Student: The target is an RloB-like protein from Actinomycetes, possibly one domain of it, and the binder is a nanobody whose residues are numbered sequentially along the chain.
Target sequence: MAARRFPREGSGRRRGPVRRSARTLLIVCGSKETERQYLQGLRDHLRNPAVAVKVLGKACSPAQLVAYTIGQRDLADGYDEVWCVFDVDQFHDVDEAVIQARRAGIKVAVSNPCFEVWLLLHFADHRVHVETYKKLLPLLRKHVPAYDKTRVDFAAYRQGLKAAAERAESLDPTGDHHARNPSSGVWQLTNRMTDPDAP
Starting nanobody sequence: DVQLVESGGGLVQAGGSLGLSCAASGTIGRILMVGWYRQAPGKQREMVATSFVNGGTIYADSAKGRFTISRDNAKNTVYLQMNSLKPEDTAVYYCNYNILKSPDDFDEYWGQGTQVTVSS

Structure prediction before any mutation:
């Protein structure tokens, strides 16, 4: 028997016999593997019954990703929150993509220069400018020697999640300063996945 | 599939104006994003103007205040009005469509390019 959309509660006690469904999050990532595997792994590890998370990945520019995300939201029954996850790296359309996402009511989690900054923050409080992915990679491999961007295992990062969020927030307290290097707004997204009732 | 036809290029004096158009035909799904790019000899292709499905627009700094992107959704046509043209605007201009083909995917289409030459 399929689970009912409205679980049973004591009748008449609340004036609202319908129990609210889990909060639904759509997350659309700018790569097919790295961000998606991490976020799917986090979702599966949390097993948070208050949150239903769908994670999509599409390898494209930030502006293309935002346009795609608008299309995906429009095709589905509504989501409570919609997020885009992308890097600053070599893209020239990041500022414009962020503006257009905000106009559409889409939240963004941007990492400068790349998502591996967020991964590194699970192990180290790195605050020094990181020019490229290539320069970041040895720093991350000190802690994850077999790191491979096509095969991300969330279990390797689980113990550092709280520290990563604190460090990332310290670098960018609002998640709105993607021009700062290093920075990552991913901490806001992981907080939403962990506690969707927080303000 | 989708075919793009660009028109409106040519030779113009500095300070003049040109209007480009790009019509899409064939199996047209939902248009997510349309835009104009340009490529001068020896340079990389760069965005000039982009229009999103929700009406939002982006312009390169070099185009702001001089160029206007617009679209006619009924005709599946995007336009670029270029005013106050400078010799630096000389390039091949390409239209770009991003069209949703299935719930989970979109395809990117490029026009053949149209030459714009601005003489001093």
């Amino acid at each position: 028997m399929a689970a009912r959309r409205f679980p049973r509660e004591g009748s008449g006690r609340r004036r609202g016999p319908v129990r609210r469904s889990a909060r639904t999050l759509l997350i659309v990532c700018g790569s097919k593997e790295t961000e998606r595997q991490y976020l799917q792994g986090l979702r599966d590890h949390l097993r948070n019954p208050a949150v239903a998370v769908k994670v999509l990945g599409k390898a494209c520019s930030p502006a293309q990703l935002v346009a795609y995300t608008i299309g995906q939201r429009d095709l589905a029954d509504g989501y409570d929150e919609v997020w885009c996850v992308f890097d600053v790296d070599q893209f020239h359309d990041v500022d414009e993509a962020v503006i257009q996402a905000r106009r559409a009511g889409i939240k963004v989690a941007v990492s400068n220069p790349c998502f591996e900054v967020w991964l590194l923050l699970h192990f180290a409080d790195h605050r020094v400018h990181v020019e490229t992915y290539k320069k970041l990679l040895p720093l991350l491999r000190k802690h994850v020697p077999a790191y491979d961007k096509t095969r991300v295992d969330f279990a390797a990062y689980r113990q550092g999640l709280k520290a990563a969020a604190e460090r990332a927030e310290s670098l960018d307290p609002t998640g709105d300063h993607h021009a700062r290097n290093p920075s990552s707004g991913v901490w806001q997204l992981t907080n939403r996945m962990t506690d969707p009732d927080a303000p | 599939d989708v075919q793009l036809v660009e028109s409106g290029g040519g030779l113009v004096q500095a300070g003049g104006s040109l209007g480009l158009s790009c019509a899409a035909s064939g199996t047209i799904g939902r248009i997510l994003m349309v835009g104009w790019y340009r490529q001068a000899p020896g340079k990389q292709r760069e965005m000039v103007a982009t229009s999103f499905v929700n009406g939002g627009t982006i312009y390169a700094d070099s185009a702001k205040g001089r160029f206007t992107i617009s679209r006619d959704n009924a005709k599946n046509t995007v336009y670029l009005q270029m005013n106050s043209l400078k010799p630096e605007d000389t390039a091949v201009y390409y239209c770009n469509y991003n069209i949703l083909k299935s719930p989970d995917d979109f395809d990117e289409y490029w026009g053949q390019g149209t030459q714009v030459t601005v003489s001093s």
Every structure and every outcome here is computed, not measured: a structure prediction model scores the interface of each variant, and we read changes in binding from that. The first mutation is p.Val53Ile, in the second binding loop, CDR2. What does Val53 do before the change?

Tutor: Val53 makes nonpolar contact with the target's Ile70, on a helix. The mutation is expected to help, by a plain margin, so p.Val53Ile enters the working design. Ile53 still rests against Ile70. A likely reason is size: isoleucine has one more carbon than valine, so it can offer a little more nonpolar surface to a nonpolar neighbor.

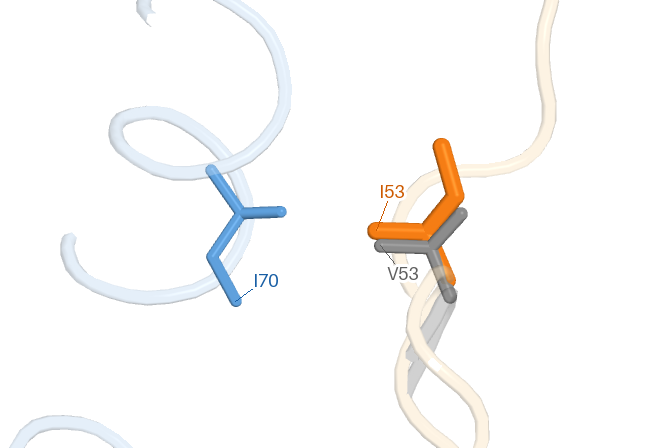
p.Val53Ile at the target's Ile70, with the old side chain gray, the new one orange and the target blue. Throughout, dashed lines are the polar contacts of just the one model drawn; the discussion ignores those that don't recur across predictions.

Student: Next come two mutations together, p.Phe52Leu/p.Phe106Tyr. Phe52 is in CDR2 and Phe106 in CDR3, the third loop. What do they touch in the working design?

Tutor: Phe52 sits against the target's Ala63, Val66, Ala67 and Gln100, and Phe106 against its Lys58, Cys60, Gln64 and Tyr68. The double variant is predicted to destabilize the complex badly, and the working design stays as it is. The model no longer settles on a reliable arrangement for either new side chain. Leucine lacks phenylalanine's ring and tyrosine adds a polar hydroxyl, but this pair can't tell us which change does the damage.

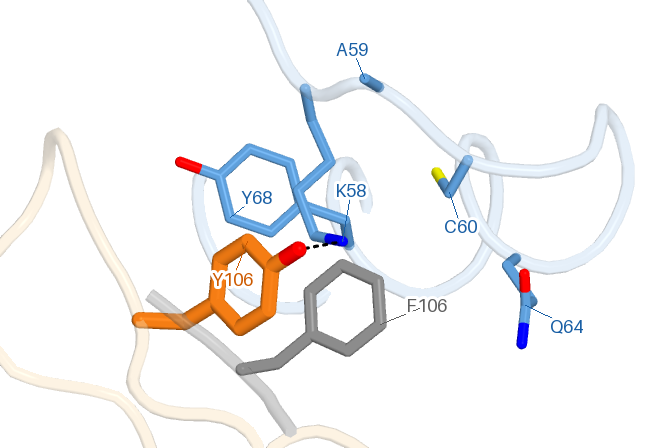
p.Phe106Tyr, from the double variant, near the target's Lys58, Ala59, Cys60, Gln64 and Tyr68.

Student: The same two positions change again in p.Phe52Ile/p.Phe106His. The old contacts are the same, so how does this pair do?

Tutor: It greatly underperforms the working design in silico, and is not kept. Again neither new residue has a placement the model trusts. Both aromatic hydrocarbon rings are gone, one replaced by a branched aliphatic chain and the other by a smaller, more polar ring. That may weaken the nonpolar contact, though the two effects remain tangled.

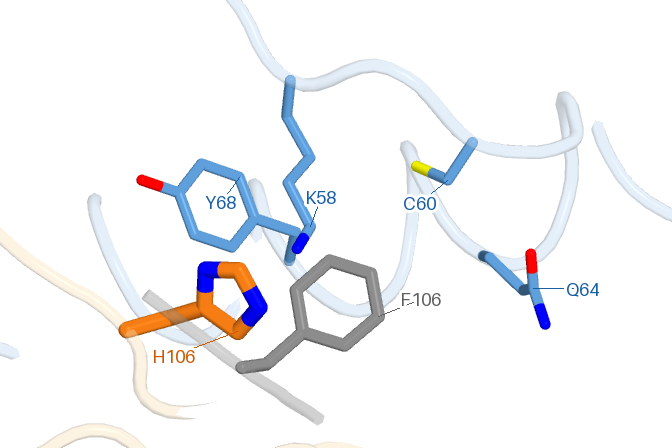
p.Phe106His, from the double variant, near the target's Lys58, Cys60, Gln64 and Tyr68.

Student: Then here is p.Phe106Tyr alone, with Phe52 left in place. Phe106 still lies against Lys58, Cys60, Gln64 and Tyr68 of the target. Does one hydroxyl matter?

Tutor: By the model, it matters a great deal: this variant is much less likely to bind, and the working design is unchanged. No dependable contacts can be read for Tyr106. Since the hydroxyl is the only difference, a plausible reading is that this spot has poor room, or poor polar company, for it. The result also shows that p.Phe106Tyr is harmful without any change at position 52.

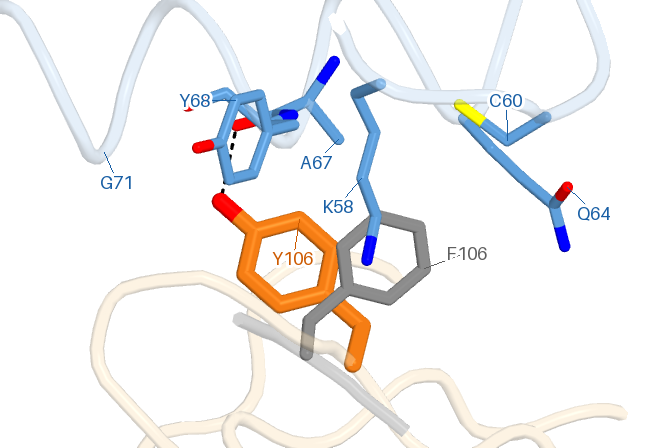
p.Phe106Tyr alone, near the target's Lys58, Cys60, Gln64, Ala67, Tyr68 and Gly71.

Student: What about p.Glu108Asp, also in CDR3? Glu108 hydrogen-bonds to the target's Gln64, and aspartate keeps the negative charge.

Tutor: Even so, the mutation is expected to hurt, plainly but not drastically, and it is dropped. Asp108 still forms the hydrogen bond to Gln64, while the binder's Phe52 loses its contact with Val66. Aspartate is one carbon shorter, so perhaps it reaches Gln64 less comfortably; the contacts only hint at this.

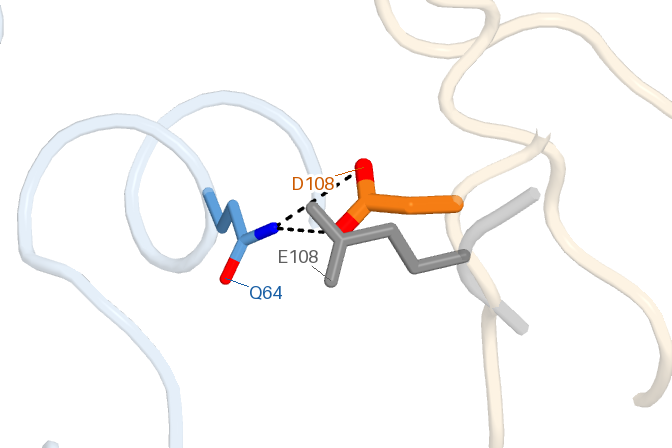
p.Glu108Asp beside the target's Gln64.

Student: The next mutation, p.Pro103Glu, puts a charge into CDR3. Pro103 uses its backbone to hydrogen-bond to the target's Gln72. Does a long acidic side chain find a partner?

Tutor: It does, yet the variant scores about level with the working design, which therefore stays. Glu103 forms a salt bridge with the target's Lys54, and its backbone hydrogen-bonds to both Tyr68 and Gln72. Meanwhile the binder's Arg30 loses its contact with Asp74. The new charge pairing may simply be offset by that loss.

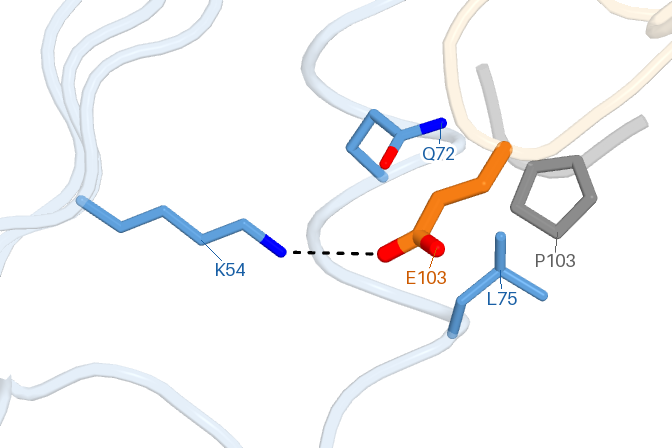
p.Pro103Glu near the target's Lys54, Gln72 and Leu75.

Student: Now to CDR1, the first loop, with p.Met33Asn. Met33 lies against Ala63, Gln64 and Ala67 on a target helix. What happens when that side chain turns polar?

Tutor: The mutation is predicted to destabilize the complex severely, so Met33 stays. The model gives no trustworthy placement for Asn33. Asparagine is shorter and polar, and it probably makes a poor substitute for methionine's long nonpolar chain against two alanines.

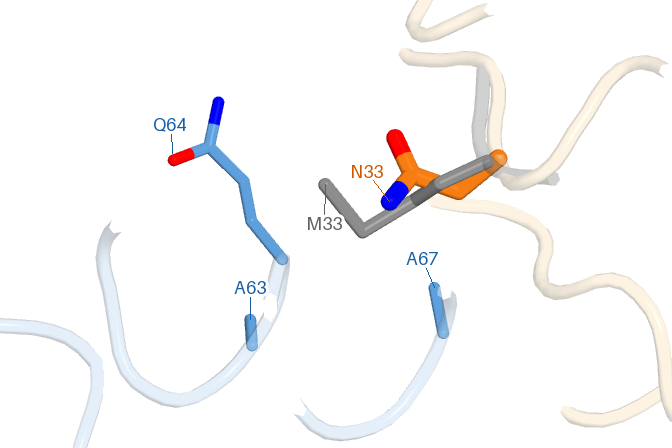
p.Met33Asn laid onto the earlier design's pose, near the target's Ala63, Gln64 and Ala67.

Student: And p.Met33Thr at the same position? Threonine is also small, but it carries a methyl group.

Tutor: That methyl doesn't rescue it: the variant falls far behind the working design in silico and goes no further. Here too the new residue's contacts can't be read with confidence. Asparagine and threonine share two features, a shorter chain and a polar group, and either or both could account for the losses.

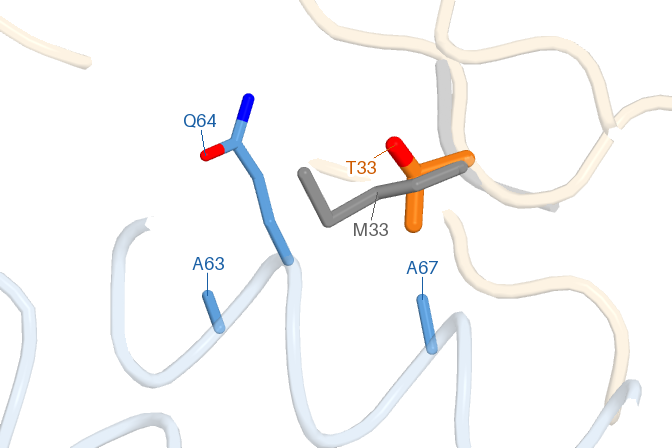
p.Met33Thr laid onto the earlier design's pose, near the target's Ala63, Gln64 and Ala67.

Student: Back in CDR3, p.Asp105Trp removes a charge. Asp105 forms a salt bridge with the target's Lys58. Is that pairing essential?

Tutor: Apparently not, by the model: the variant comes out roughly equal to the working design, which is retained. Trp105 makes only marginal contact with Lys58 and Tyr68. Elsewhere, the backbone of Pro103 gains a hydrogen bond to Tyr68, and Arg30 loses its contact with Asp74. The salt bridge may contribute little overall, perhaps because surface charges are already well served by water.

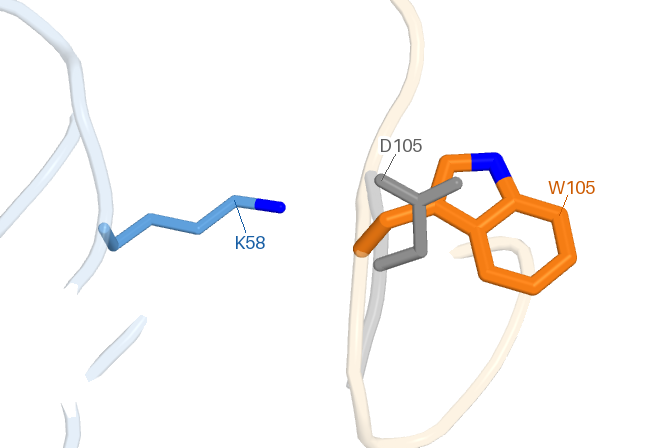
p.Asp105Trp beside the target's Lys58.

Student: Position 106 returns with p.Phe106Gln. Phe106 still covers Lys58, Cys60, Gln64 and Tyr68 of the target. Can hydrogen bonds replace the ring?

Tutor: Not according to the prediction, which has this mutation hurting badly; Phe106 remains. Gln106 is far from idle: its side chain hydrogen-bonds to Gln72 and to the backbone of Tyr68 and Gln72, and it touches Tyr68 and Gly71. But contact with Lys58, Cys60 and Gln64 is gone, Met33 loses Ala63, and Asp105 loses its salt bridge with Lys58. The new polar bonds seem not to repay the lost nonpolar contact.

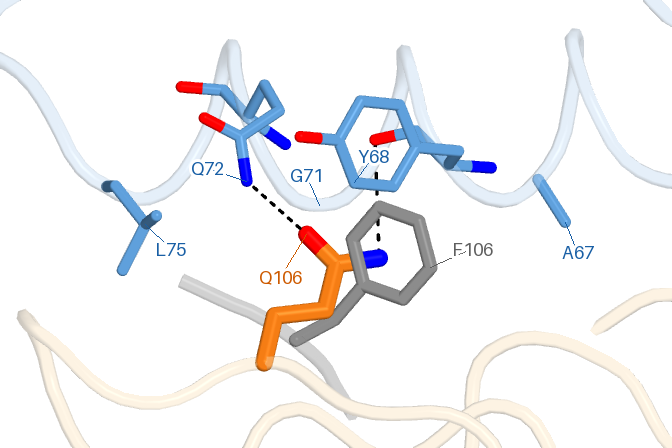
p.Phe106Gln near the target's Ala67, Tyr68, Gly71, Gln72 and Leu75, with the old binder laid onto the new pose.

Student: Next is p.Asp104Asn, also in CDR3. Asp104 only grazes the target's Tyr68 and Gln72, and asparagine is nearly the same size.

Tutor: Despite the small change, this variant is much less likely to bind, by the model, and it is set aside. Asn104 has no placement the model trusts. What the mutation chiefly removes is a negative charge, which might matter with the target's positive Lys58 in the area, but the slight contacts of Asp104 don't explain so large a drop.

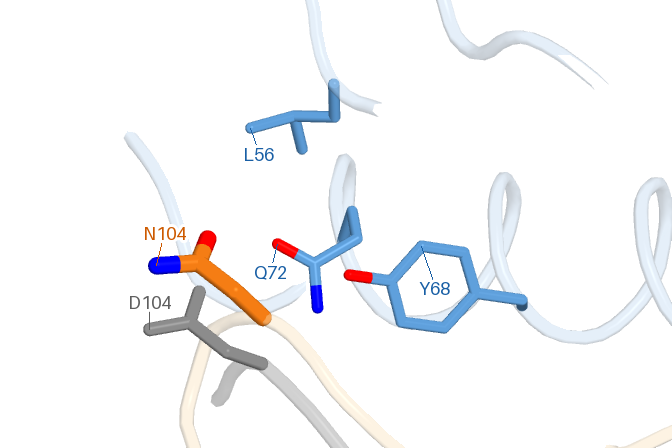
p.Asp104Asn near the target's Leu56, Tyr68 and Gln72.

Student: The reverse kind of swap comes in CDR2 with p.Asn54Asp. Asn54 makes only glancing contact with the target's Ile70 and Ala104. Does adding a negative charge change much?

Tutor: The mutation is predicted to stabilize the complex, a plain gain, and joins p.Val53Ile in the working design. Asp54 now rests against Ile70 and hydrogen-bonds to Gln100. Around it, Met47 gains contact with Glu96, Ile58 with Ile99, and the backbone of Thr57 with Arg103 through a hydrogen bond. Arg30 loses Asp74 and Phe52 loses Val66. The charged group may make a stronger polar contact with Gln100 than asparagine's neutral one could.

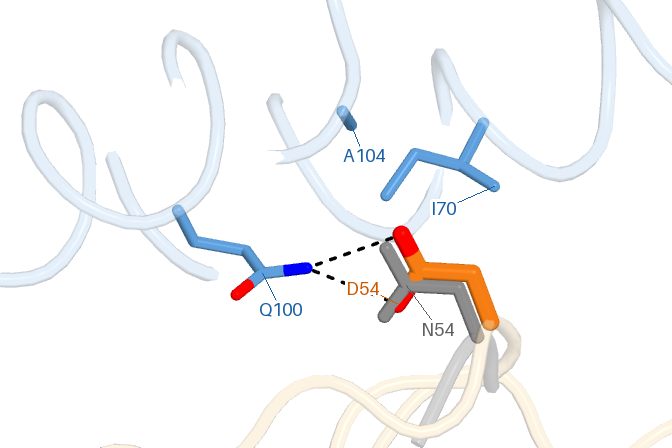
p.Asn54Asp near the target's Ile70, Gln100 and Ala104.

Student: With that design as the reference, CDR2 takes a pair, p.Phe52His/p.Thr57Ala. Phe52 now touches Ala63, Ala67 and Gln100, and Thr57 hydrogen-bonds to Arg103 through its backbone. What follows?

Tutor: The pair is expected to hurt severely, and the working design stands. Neither His52 nor Ala57 can be placed with confidence. Histidine is more polar than phenylalanine and suits a nonpolar contact less well, which may be part of the story. Still, the two mutations arrive together, so neither can be blamed alone.

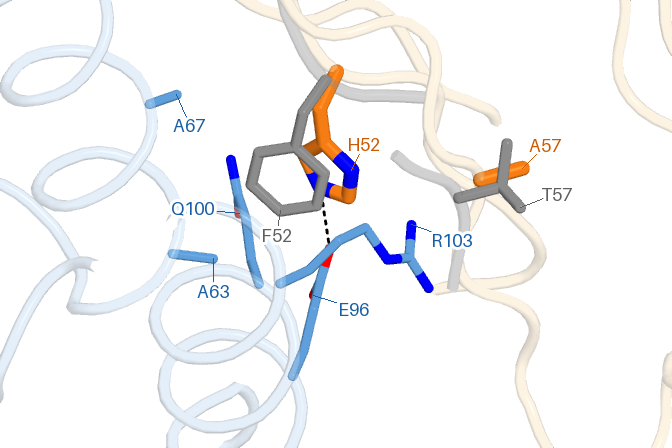
p.Phe52His/p.Thr57Ala near the target's Ala63, Ala67, Glu96, Gln100 and Arg103.

Student: Now p.Asp54Phe tests the newly changed position. Asp54 touches Ile70 and hydrogen-bonds to Gln100. Would a large nonpolar ring do better against Ile70?

Tutor: It does much worse in silico, so Asp54 is kept. Phe54 still touches Ile70 but has no hydrogen bond to Gln100. Some contacts appear, with Leu32 and Leu100 reaching Gly71 and Pro103 reaching Leu75. Others go: Leu32 leaves Tyr68, Met47 leaves Glu96 and Ile53 leaves Ile70. Losing the polar bond is a likely part of the cost, since phenylalanine has no group to replace it.

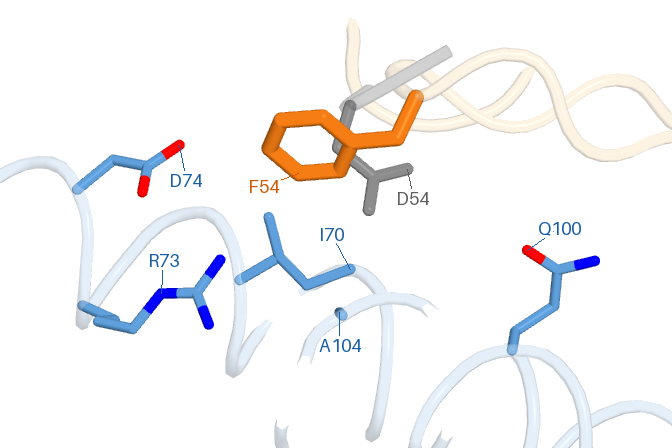
p.Asp54Phe near the target's Ile70, Arg73, Asp74, Gln100 and Ala104.

Student: Two CDR3 positions change together in p.Pro103Ile/p.Phe106Gln. Pro103 has its backbone hydrogen bond to Gln72, and Phe106 its contacts with Lys58, Cys60, Gln64 and Tyr68. How does the pair fare?

Tutor: It is predicted to destabilize the complex strongly, and is discarded. Ile103 keeps the backbone hydrogen bond, while Gln106 retains only Lys58 and Tyr68. Arg30 gains a side-chain hydrogen bond to the backbone of Gly71 and Asn98 touches Gln64, but Phe52 loses Ala63 and Asp105 loses its salt bridge with Lys58. Because p.Phe106Gln is already very harmful alone in the earlier working design, it may account for much of this; the effect of p.Pro103Ile stays unknown.

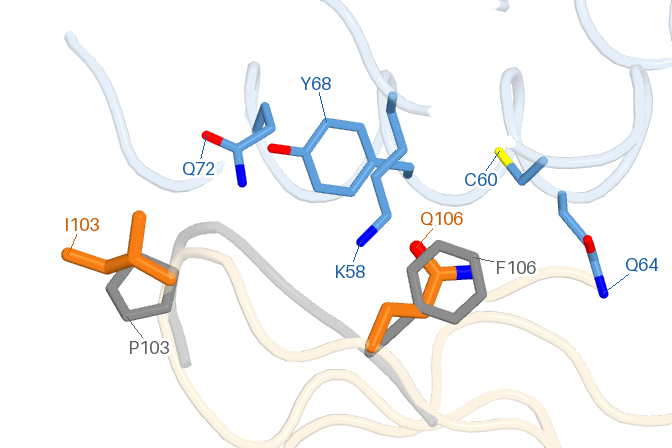
p.Pro103Ile/p.Phe106Gln near the target's Lys58, Cys60, Gln64, Tyr68 and Gln72.

Student: Position 104 gets another try with p.Asp104Ser. Asp104 now brushes Lys58 and Tyr68 of the target. Is serine any easier to accommodate than asparagine?

Tutor: The variant is still less likely to bind than the working design, by the model, though the drop is plain rather than large. The design stays put. Ser104 hydrogen-bonds to Lys58 through its backbone, Thr50 gains a hydrogen bond to Glu96, and Phe52 trades Ala63 for Glu96. Those contacts don't explain a loss. Like asparagine, serine removes the negative charge near Lys58, and that shared feature may be what counts.

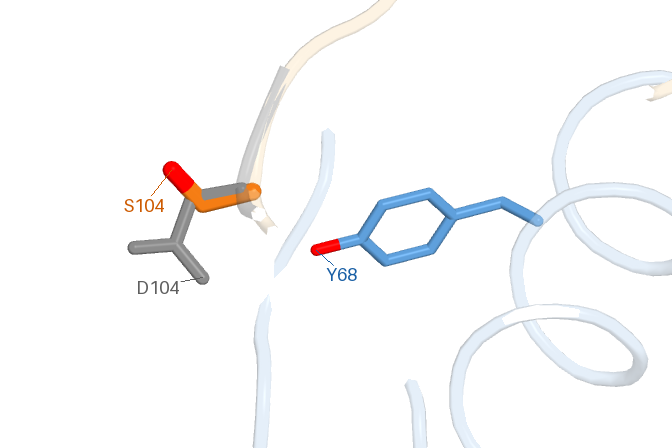
p.Asp104Ser beside the target's Tyr68.

Student: In CDR2, p.Thr57Trp swaps a small residue for the bulkiest one. Thr57 reaches Arg103 only through a backbone hydrogen bond. Does the side chain matter?

Tutor: It seems to, since the mutation is expected to hurt to a plain degree and is not adopted. Trp57 keeps the backbone hydrogen bond to Arg103. Ile58 gains contact with Gln100, while Phe52 loses Ala63. One possible reason is that the much larger side chain crowds its surroundings, but the contacts give only weak support.

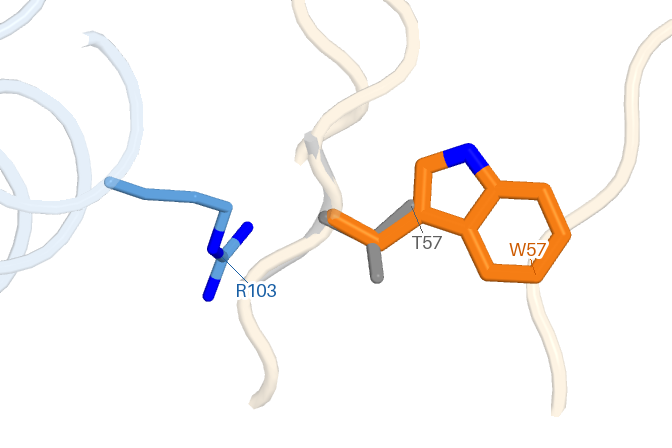
p.Thr57Trp beside the target's Arg103.

Student: Next, p.Ile58Asn/p.Asp107Ser changes one residue in CDR2 and one in CDR3. Ile58 touches the target's Glu96 and Ile99; Asp107 has no steady contact with the target. What does the model make of the pair?

Tutor: The pair outperforms the working design in silico by a plain margin, and both mutations are carried forward. Asn58 still touches Glu96, and Ser107 has no steady target contact. Thr50 gains a hydrogen bond to Glu96, Phe52 regains Val66, and Leu32 shifts from Tyr68 to Gly71. Met47 loses Glu96 and Ile53 loses Ile70. A polar residue may suit charged Glu96 better than isoleucine does, but no variant separates the two mutations, so the credit stays shared.

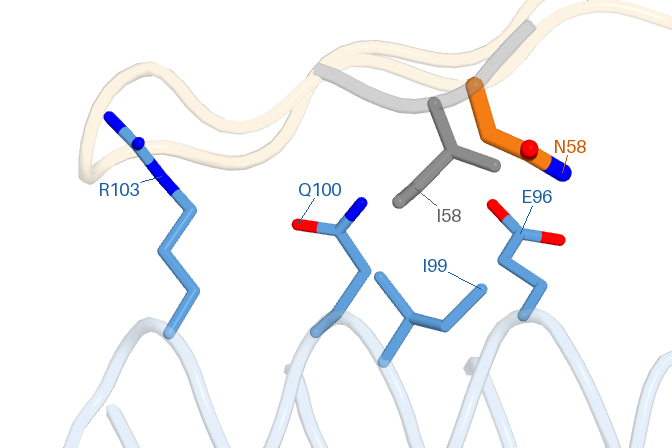
p.Ile58Asn, from the double variant, near the target's Glu96, Ile99, Gln100 and Arg103.

Student: So which design is the best overall?

Tutor: This last one, which combines p.Val53Ile, p.Asn54Asp, p.Ile58Asn and p.Asp107Ser. It is predicted to be far better than the start, and the model is confident in its interface.
Final nanobody sequence: DVQLVESGGGLVQAGGSLGLSCAASGTIGRILMVGWYRQAPGKQREMVATSFIDGGTNYADSAKGRFTISRDNAKNTVYLQMNSLKPEDTAVYYCNYNILKSPDDFSEYWGQGTQVTVSS

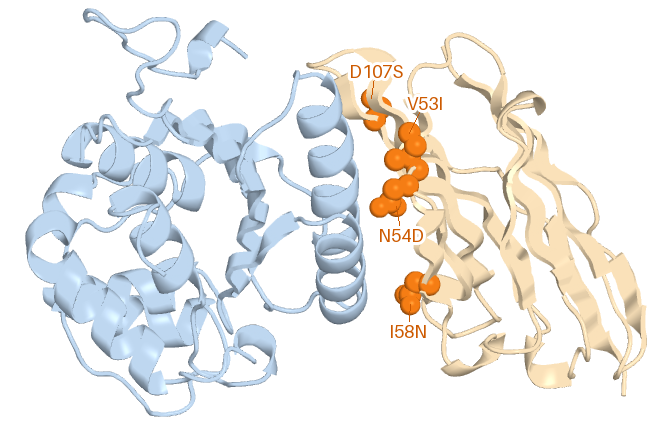
The whole final complex, with the target pale blue, the nanobody pale orange and the side chains that differ from the start shown as orange spheres.

Student: What, then, does this target want from a binder?

Tutor: The predictions favor a nonpolar center with polar contacts around it. Position 106 calls for phenylalanine, against Lys58, Gln64 and Tyr68 of the target: tyrosine and glutamine each do badly alone, and histidine does badly in a pair. Position 33 favors methionine over short polar residues. Phe52 lies against Ala63, Val66, Ala67 and Gln100 and looks worth keeping, though its replacements are only ever tried alongside another mutation.

Around that center, Glu108 and Asn98 hydrogen-bond to Gln64, and shortening Glu108 hurts. Arg30 pairs with Asp74 and also bonds to the backbone of Gly71, while Thr50 bonds to Glu96. Arg30, Thr50 and Asn98 are never mutated, so their importance is inferred from contacts alone. An acidic residue is favored at 104, where both neutral replacements lose, and at 54, where aspartate beats both asparagine and phenylalanine.

Isoleucine is favored over valine at 53, although its contact with Ile70 is absent from the final pose. Asparagine at 58 is promising but untested apart from p.Asp107Ser. Positions 103 and 105 look more tolerant, since p.Pro103Glu and p.Asp105Trp each change little. What to avoid is polar replacement at 33 or 106, a large ring at 54 or 57, and the assumption that a new hydrogen bond or salt bridge makes up for contacts lost elsewhere.